Q: The target is a SIS domain-containing protein from Pseudomonadota.

Target sequence: YRNDASTFAIDKAAEALAATHRTRGRIEFYGVGNSGVVALDAQHKFFRLGVNTISYSDGHMQVMSATLLGPGDCVVVISNSGRTRDLMDACDIARRNGATTIVITATGSPLAAAGQLHLAADHPEGYDRYSPMVSRLLHLMIIDVLATTVALRIGGGRLQPLLREMKNNLRSKRYA

Starting minibinder: MIVKNSIELLKIKLKIIEKEGDLSPDLLDYVGDLVNRNLSRLKILIDEFGDDDDEEIEKKLKKRFKKYMKKAKKKN

In silico complex, binder last:
Amino acid sequence: YRNDASTFAIDKAAEALAATHRTRGRIEFYGVGNSGVVALDAQHKFFRLGVNTISYSDGHMQVMSATLLGPGDCVVVISNSGRTRDLMDACDIARRNGATTIVITATGSPLAAAGQLHLAADHPEGYDRYSPMVSRLLHLMIIDVLATTVALRIGGGRLQPLLREMKNNLRSKRYA
Amino acid sequence: MIVKNSIELLKIKLKIIEKEGDLSPDLLDYVGDLVNRNLSRLKILIDEFGDDDDEEIEKKLKKRFKKYMKKAKKKN
């Protein structure tokens, strides 16, 4: 079933991300254009979970950063078309270096084949030409599901003190 | 197609959250914020591409989530 396949893919990606976090590995998010906005949003959501993370929206930075990744690290590559050369190169480099590669992209694209774990982000051909915002909304929803699943795998015992301390430190910025 | 996929993503998220039970207060707020964002995004997609059946499903999911949040906050 499609629903069962989607749950399995999300579960596997969340396991990889949680495992990376547990060993203090680096989690990086790559995307360009509108997908770069999604990559930045993803970094912010995972940052709040105490994850060692950064996002890159520039293709040269993505390739350079992927070169530095290795076993125990993870990259999430976000692309609507799955045909962006710099993203493909970064994904291939990260995978060759032993990092876990998760791709959020169209089924049947070159990027979907290049990544180890594929989270499908499909919409009918033609939507991209009329509404690039549509693919961004879908990607953001996938990222939010992924972030939720990872947060639950990290668990409240570890997260509650961190989230509480972050909240307290932000309130203490008021000096009156 | 995109609306149906988005509905399924949200159903998956709600199922995962409901299965965990006993979420700590600040984790519950984190997860709840993300669900609210996905509900807002789903509404946008339904307004653009959905139909009355999709709107009814969205309303049921929103109500299901609100009910879950009330129960979870009472436990904390």

A: All structures and changes in binding here are computed predictions, not measurements.

Q: What comes of swapping the binder's asparagine 5 and glutamate 48 to glutamine?

A: The design is expected to be a stronger binder and becomes the reference, the design later swaps build on. In helix 1, Asn5 only grazes target Asp122. The longer Gln5 hydrogen-bonds to the target backbone at Ala120 and Asp122 and rests against Leu138. Binder Gln48 gains just a faint touch on target Val134, so Gln5 is the likelier contributor, though neither swap is tested alone.

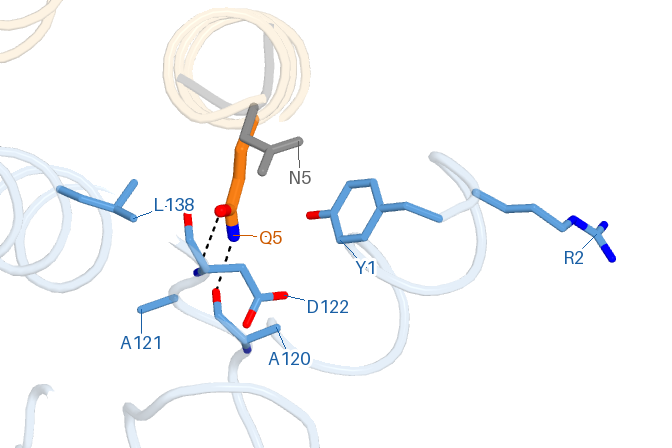
Asparagine 5 (gray) to glutamine (orange), with target residues including Ala120, Asp122 and Leu138 in blue. Here and below, any dashes link polar atoms that lie close in one sampled model; some don't hold up in repeat predictions, and the text doesn't count them.

Q: What about glutamine 5 to methionine with leucine 27 to phenylalanine?

A: A far weaker binder is expected, so the reference stays. Methionine lacks Gln5's hydrogen-bonding amide, and phenylalanine is bulkier than the leucine lying against target Leu163. The complex cannot be modelled confidently, however, so the cause is uncertain.

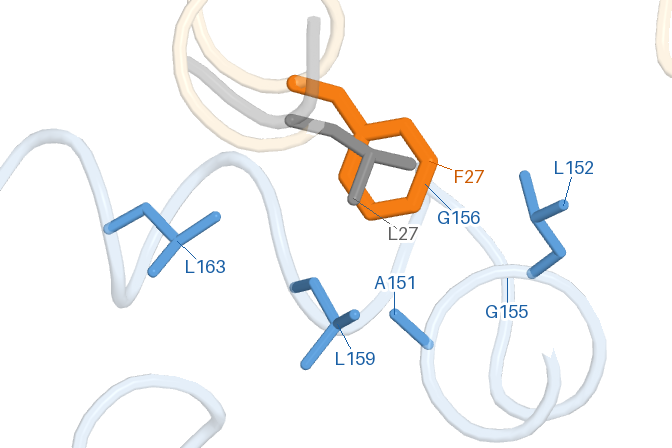
Leucine 27 to phenylalanine, with target Leu152, Leu159 and Leu163.

Q: And serine 24 to proline?

A: This is expected to be a far stronger binder, and the swap is kept. In the loop between the helices, Ser24 hydrogen-bonds to target Gln160. Pro24 instead nestles against target Gly156 and Gln160, while binder Leu27 gains a backbone hydrogen bond to Gln160. Proline's rigidity may hold the loop in a favorable shape, outweighing binder Lys13's lost bond to the backbone of target Asp144.

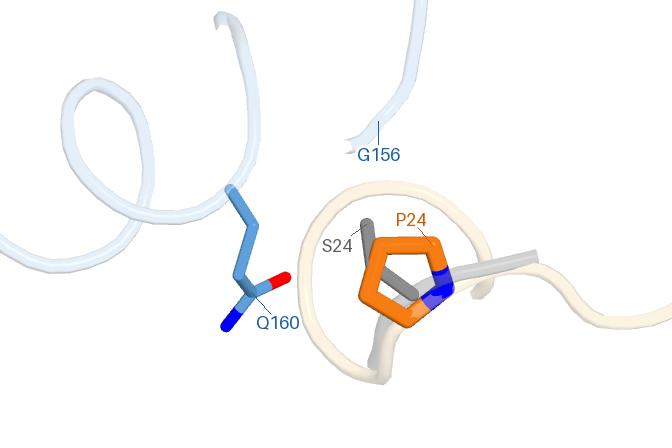
Serine 24 to proline, with target Gly156 and Gln160.

Q: How do glutamate 8 to tyrosine and leucine 27 to tyrosine fare together?

A: They are expected to make a much weaker binder and are dropped. Glu8 hardly reaches the target, whereas Tyr8 hydrogen-bonds to its Thr7. Tyr27 bonds to the target backbone at Ala151 and Leu152, but gives up leucine's contacts with Leu163 and Gln160. Both rounds with an aromatic ring at 27 fare badly, suggesting a poor fit, although each includes another swap.

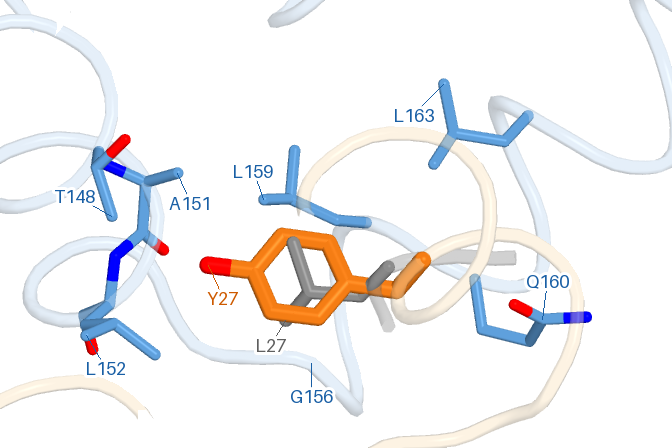
Leucine 27 to tyrosine, with target Ala151, Leu152, Gln160 and Leu163.

Q: What does arginine 37 to lysine do?

A: Predicted binding is about the same, and the reference stands. Arg37, in helix 2, sits near the target's positive Lys45 and Arg48; Lys37 merely brushes target Asp144. Easing that apparent repulsion brings no clear benefit.

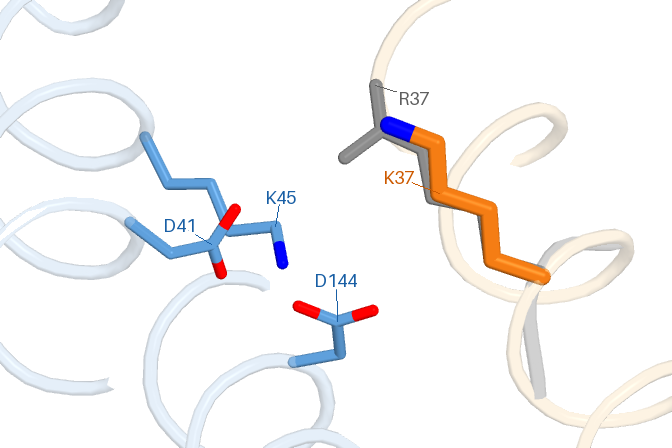
Arginine 37 to lysine, with target Lys45 and Asp144.

Q: And isoleucine 16 to threonine with arginine 41 to tyrosine?

A: The result is expected to be a weaker binder and is set aside. Tyr41 keeps arginine's packing against target Leu137, Leu140 and Met141 but, being uncharged, loses the salt bridge to Asp144. The smaller Thr16 loosens contact with target Thr149. Either loss could be responsible.

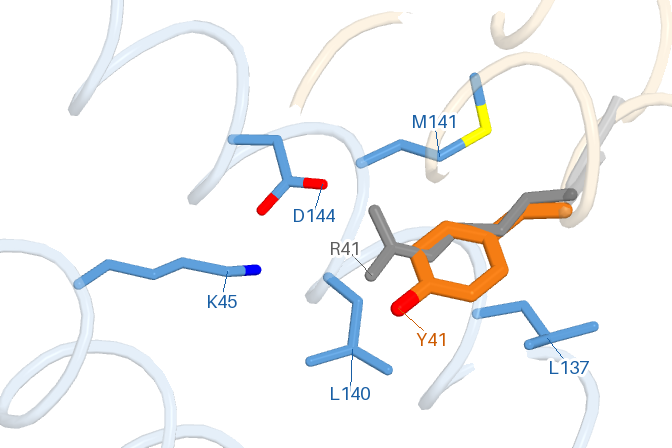
Arginine 41 to tyrosine, with target Leu137, Met141 and Asp144.

Q: What about aspartate 26 to glutamate with leucine 45 to alanine?

A: This pair is expected to give a weaker binder, so neither is kept. Glu26 preserves aspartate's salt bridges to target Arg164 and Lys167 and its hydrogen bonds to Gln160. Ala45 no longer reaches target Leu137, and that lost hydrophobic contact is the more plausible cost, though contacts also shift elsewhere.

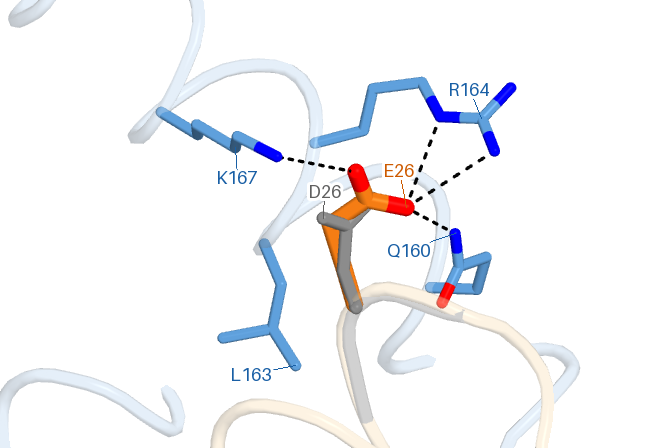
Aspartate 26 to glutamate, with target Gln160, Arg164 and Lys167.

Q: What happens with glutamate 8 to lysine?

A: The design is expected to bind about as well, and Glu8 stays. Glutamate skims target Asn3 and lysine skims target Asp4, so charge seems to matter little here.

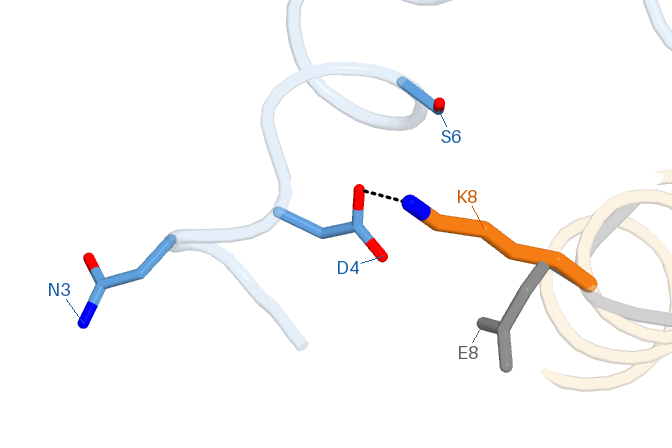
Glutamate 8 to lysine, with target Asn3 and Asp4.

Q: And tyrosine 30 to lysine with phenylalanine 49 to tyrosine?

A: A far weaker binder is expected, and both are discarded. Tyr30 hydrogen-bonds to the backbone of target Lys45 and lies against Arg48, Leu49 and Ala151. Lys30 retains only the Leu49 contact and brings positive charge to an already positive patch. Binder Tyr49 keeps target Val134 while trading Tyr127 for Tyr130, so position 30 probably matters more.

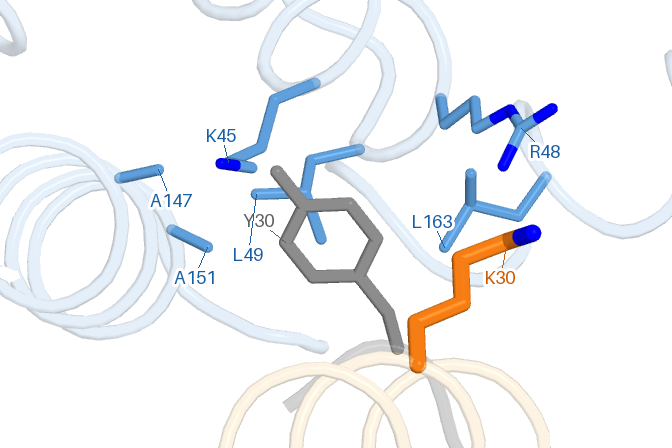
Tyrosine 30 to lysine, with target Lys45, Arg48, Leu49 and Ala151.

Q: How does asparagine 38 to alanine fare?

A: It is expected to make a weaker binder, so Asn38 remains. Asparagine packs against target Met141 and hydrogen-bonds to its backbone. Alanine's methyl group cannot form that bond and scarcely reaches the target, which likely explains the drop.

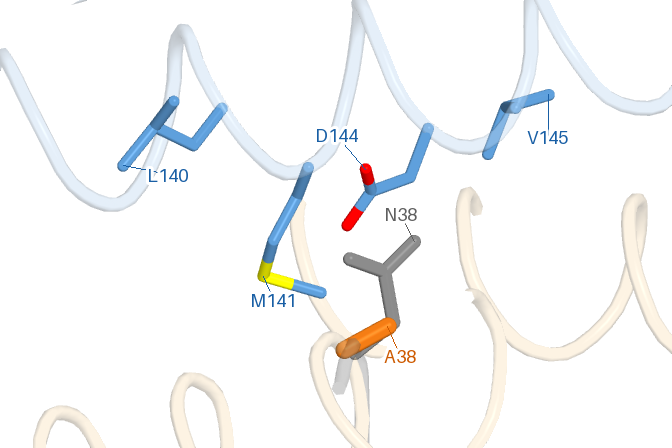
Asparagine 38 to alanine, with target Met141 and Asp144.

Q: What about leucine 9 to valine with lysine 13 to histidine?

A: This is expected to be a stronger binder and becomes the reference. In helix 1, Val9 keeps target Ile142 and exchanges Val145 for Met141. His13 retains lysine's packing against target Asp144, Val145 and Thr148 and adds a hydrogen bond to Thr148. Helix 2 also gains: binder Leu34 meets target Ala147, and binder Arg41 bonds to the backbone of target Leu140. Both helices may seat better, but neither swap can take sole credit.

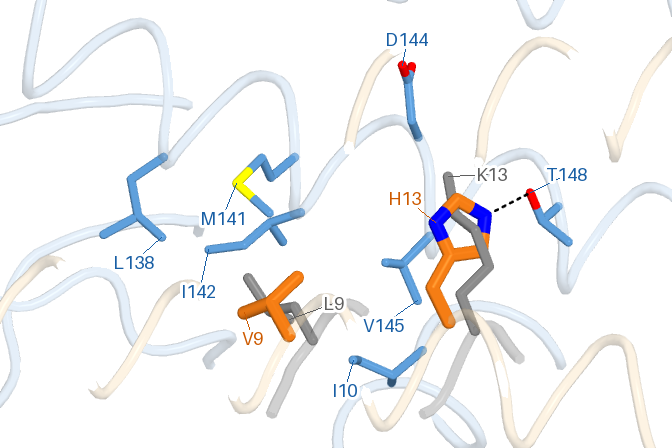
Leucine 9 to valine and lysine 13 to histidine, with target Met141, Ile142 and Thr148.

Q: And histidine 13 to methionine with isoleucine 16 to histidine?

A: Expected binding is essentially unchanged, so the reference holds. Met13 keeps the packing but loses the hydrogen bond to target Thr148. His16 replaces isoleucine's glancing contacts with hydrogen bonds to target Asp11 and Thr149. Gain and loss may cancel.

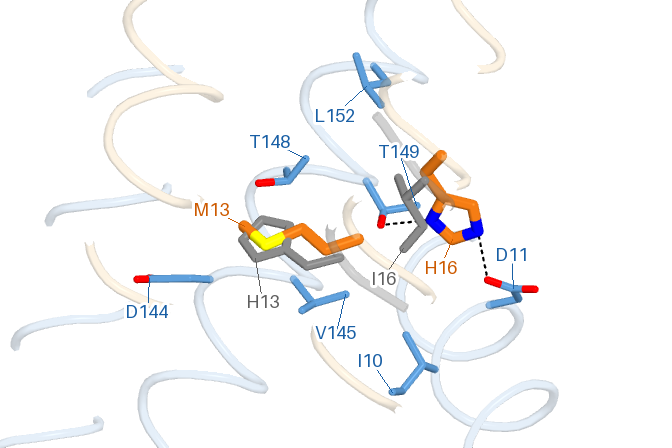
Histidine 13 to methionine and isoleucine 16 to histidine, with target Asp11, Thr148 and Thr149.

Q: What does aspartate 29 to glutamate do?

A: It is expected to give a comparable binder and is not adopted. The longer side chain turns a marginal contact with target Lys167 into a salt bridge. That may add little because binder Asp26 already pairs with this lysine.

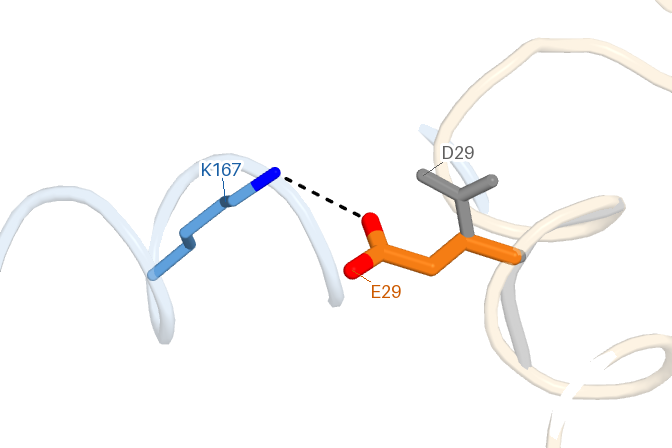
Aspartate 29 to glutamate, with target Lys167.

Q: What about valine 9 to leucine with asparagine 38 to alanine?

A: Predicted binding stays level, and the reference is retained. Leu9 touches target Met141 and Ile142 just as valine does, while Ala38 again loses the bond to Met141's backbone. The contacts don't explain why that loss is tolerated in this round.

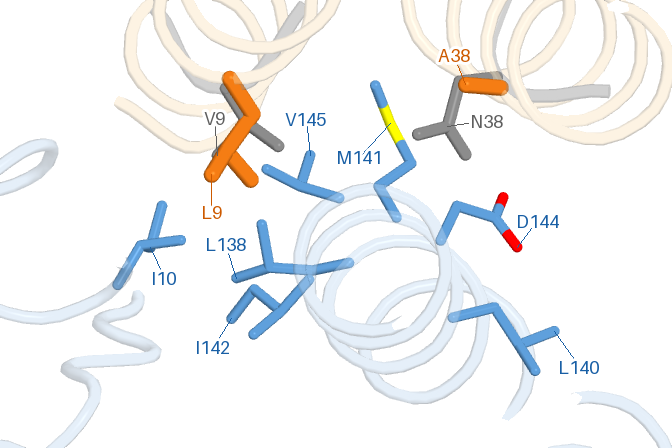
Valine 9 to leucine and asparagine 38 to alanine, with target Met141 and Ile142.

Q: And isoleucine 2 to tyrosine with isoleucine 12 to asparagine?

A: A binder of similar strength is expected, and neither swap is carried forward. Tyr2 loses isoleucine's packing against target Val134 and Leu138, and Asn12 meets target Thr7 instead of Ser6 and Ile10. The original contacts may contribute little.

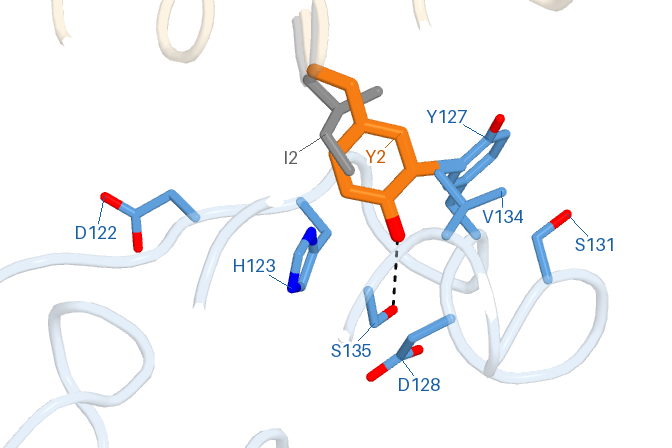
Isoleucine 2 to tyrosine, with target His123, Tyr127 and Val134.

Q: How do valine 31 to histidine and leucine 45 to tryptophan fare?

A: The design is expected to be a far weaker binder and is dropped. His31 keeps target Thr148 and adds Leu152; Trp45 keeps target Leu137 and adds Val134. Yet binder Leu23 and Leu34 lose contact with target Leu152 and Ala147, respectively. One or both larger rings may crowd the interface.

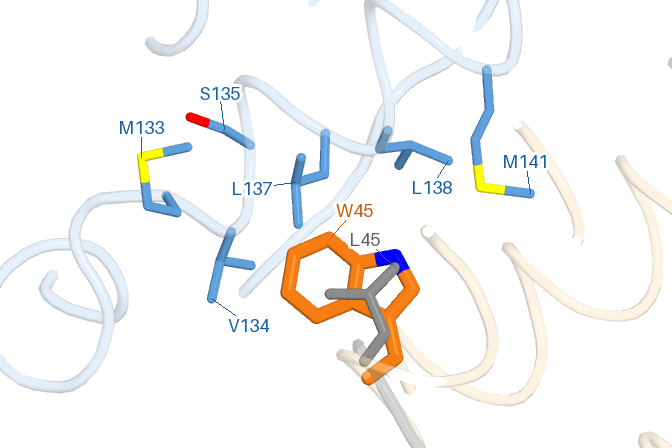
Leucine 45 to tryptophan, with target Val134 and Leu137.

Q: What about glutamate 20 to arginine with leucine 23 to phenylalanine?

A: No real change in binding is expected, so the reference stays. Both loop positions lean on target Leu152 before and after, suggesting tolerance of charge and size, although helix 2 loses contact with target Ala147 and Ala151.

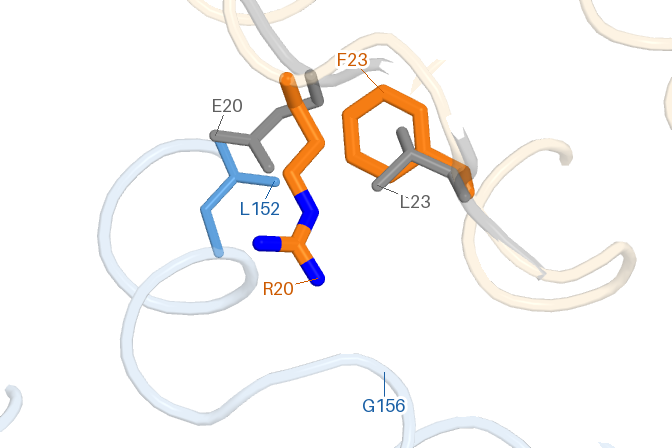
Glutamate 20 to arginine and leucine 23 to phenylalanine, with target Leu152 and Gly156.

Q: Which design is best overall?

A: The reference carrying Gln5, Val9, His13, Pro24 and Gln48, which is expected to be a far stronger binder than the start and has a confidently predicted interface.

Its sequence: MIVKQSIEVLKIHLKIIEKEGDLPPDLLDYVGDLVNRNLSRLKILIDQFGDDDDEEIEKKLKKRFKKYMKKAKKKN

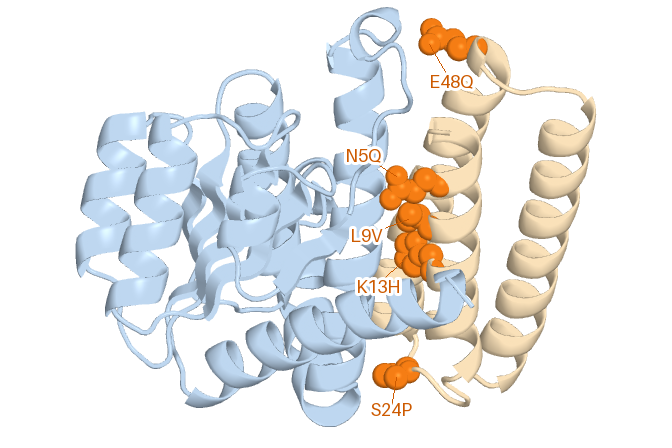
The whole final complex, with the target pale blue, the binder pale orange and changed side chains as orange spheres.

Q: What does this target want from a binder?

A: The predictions favor proline at loop position 24, beside target Gly156 and Gln160, the clearest single gain. In helix 1, paired swaps support glutamine at 5 to reach the target backbone, an aliphatic residue at 9, and histidine at 13 to bond with target Thr148.

In helix 2, they favor keeping an acid at 26 facing target Arg164 and Lys167, tyrosine at 30 against target Arg48 and Leu49, and arginine at 41 paired with target Asp144. Asparagine at 38 helps in at least one setting. Leucines at 27 and 45 and valine at 31 supply modestly sized hydrophobic packing.

They disfavor designs with rings at 27, 31 or 45, alanine at 45, lysine at 30 or tyrosine at 41, though all those warnings come from paired swaps. Extra hydrogen bonds or salt bridges do not guarantee stronger predicted binding; they seem most useful when the surrounding packing survives.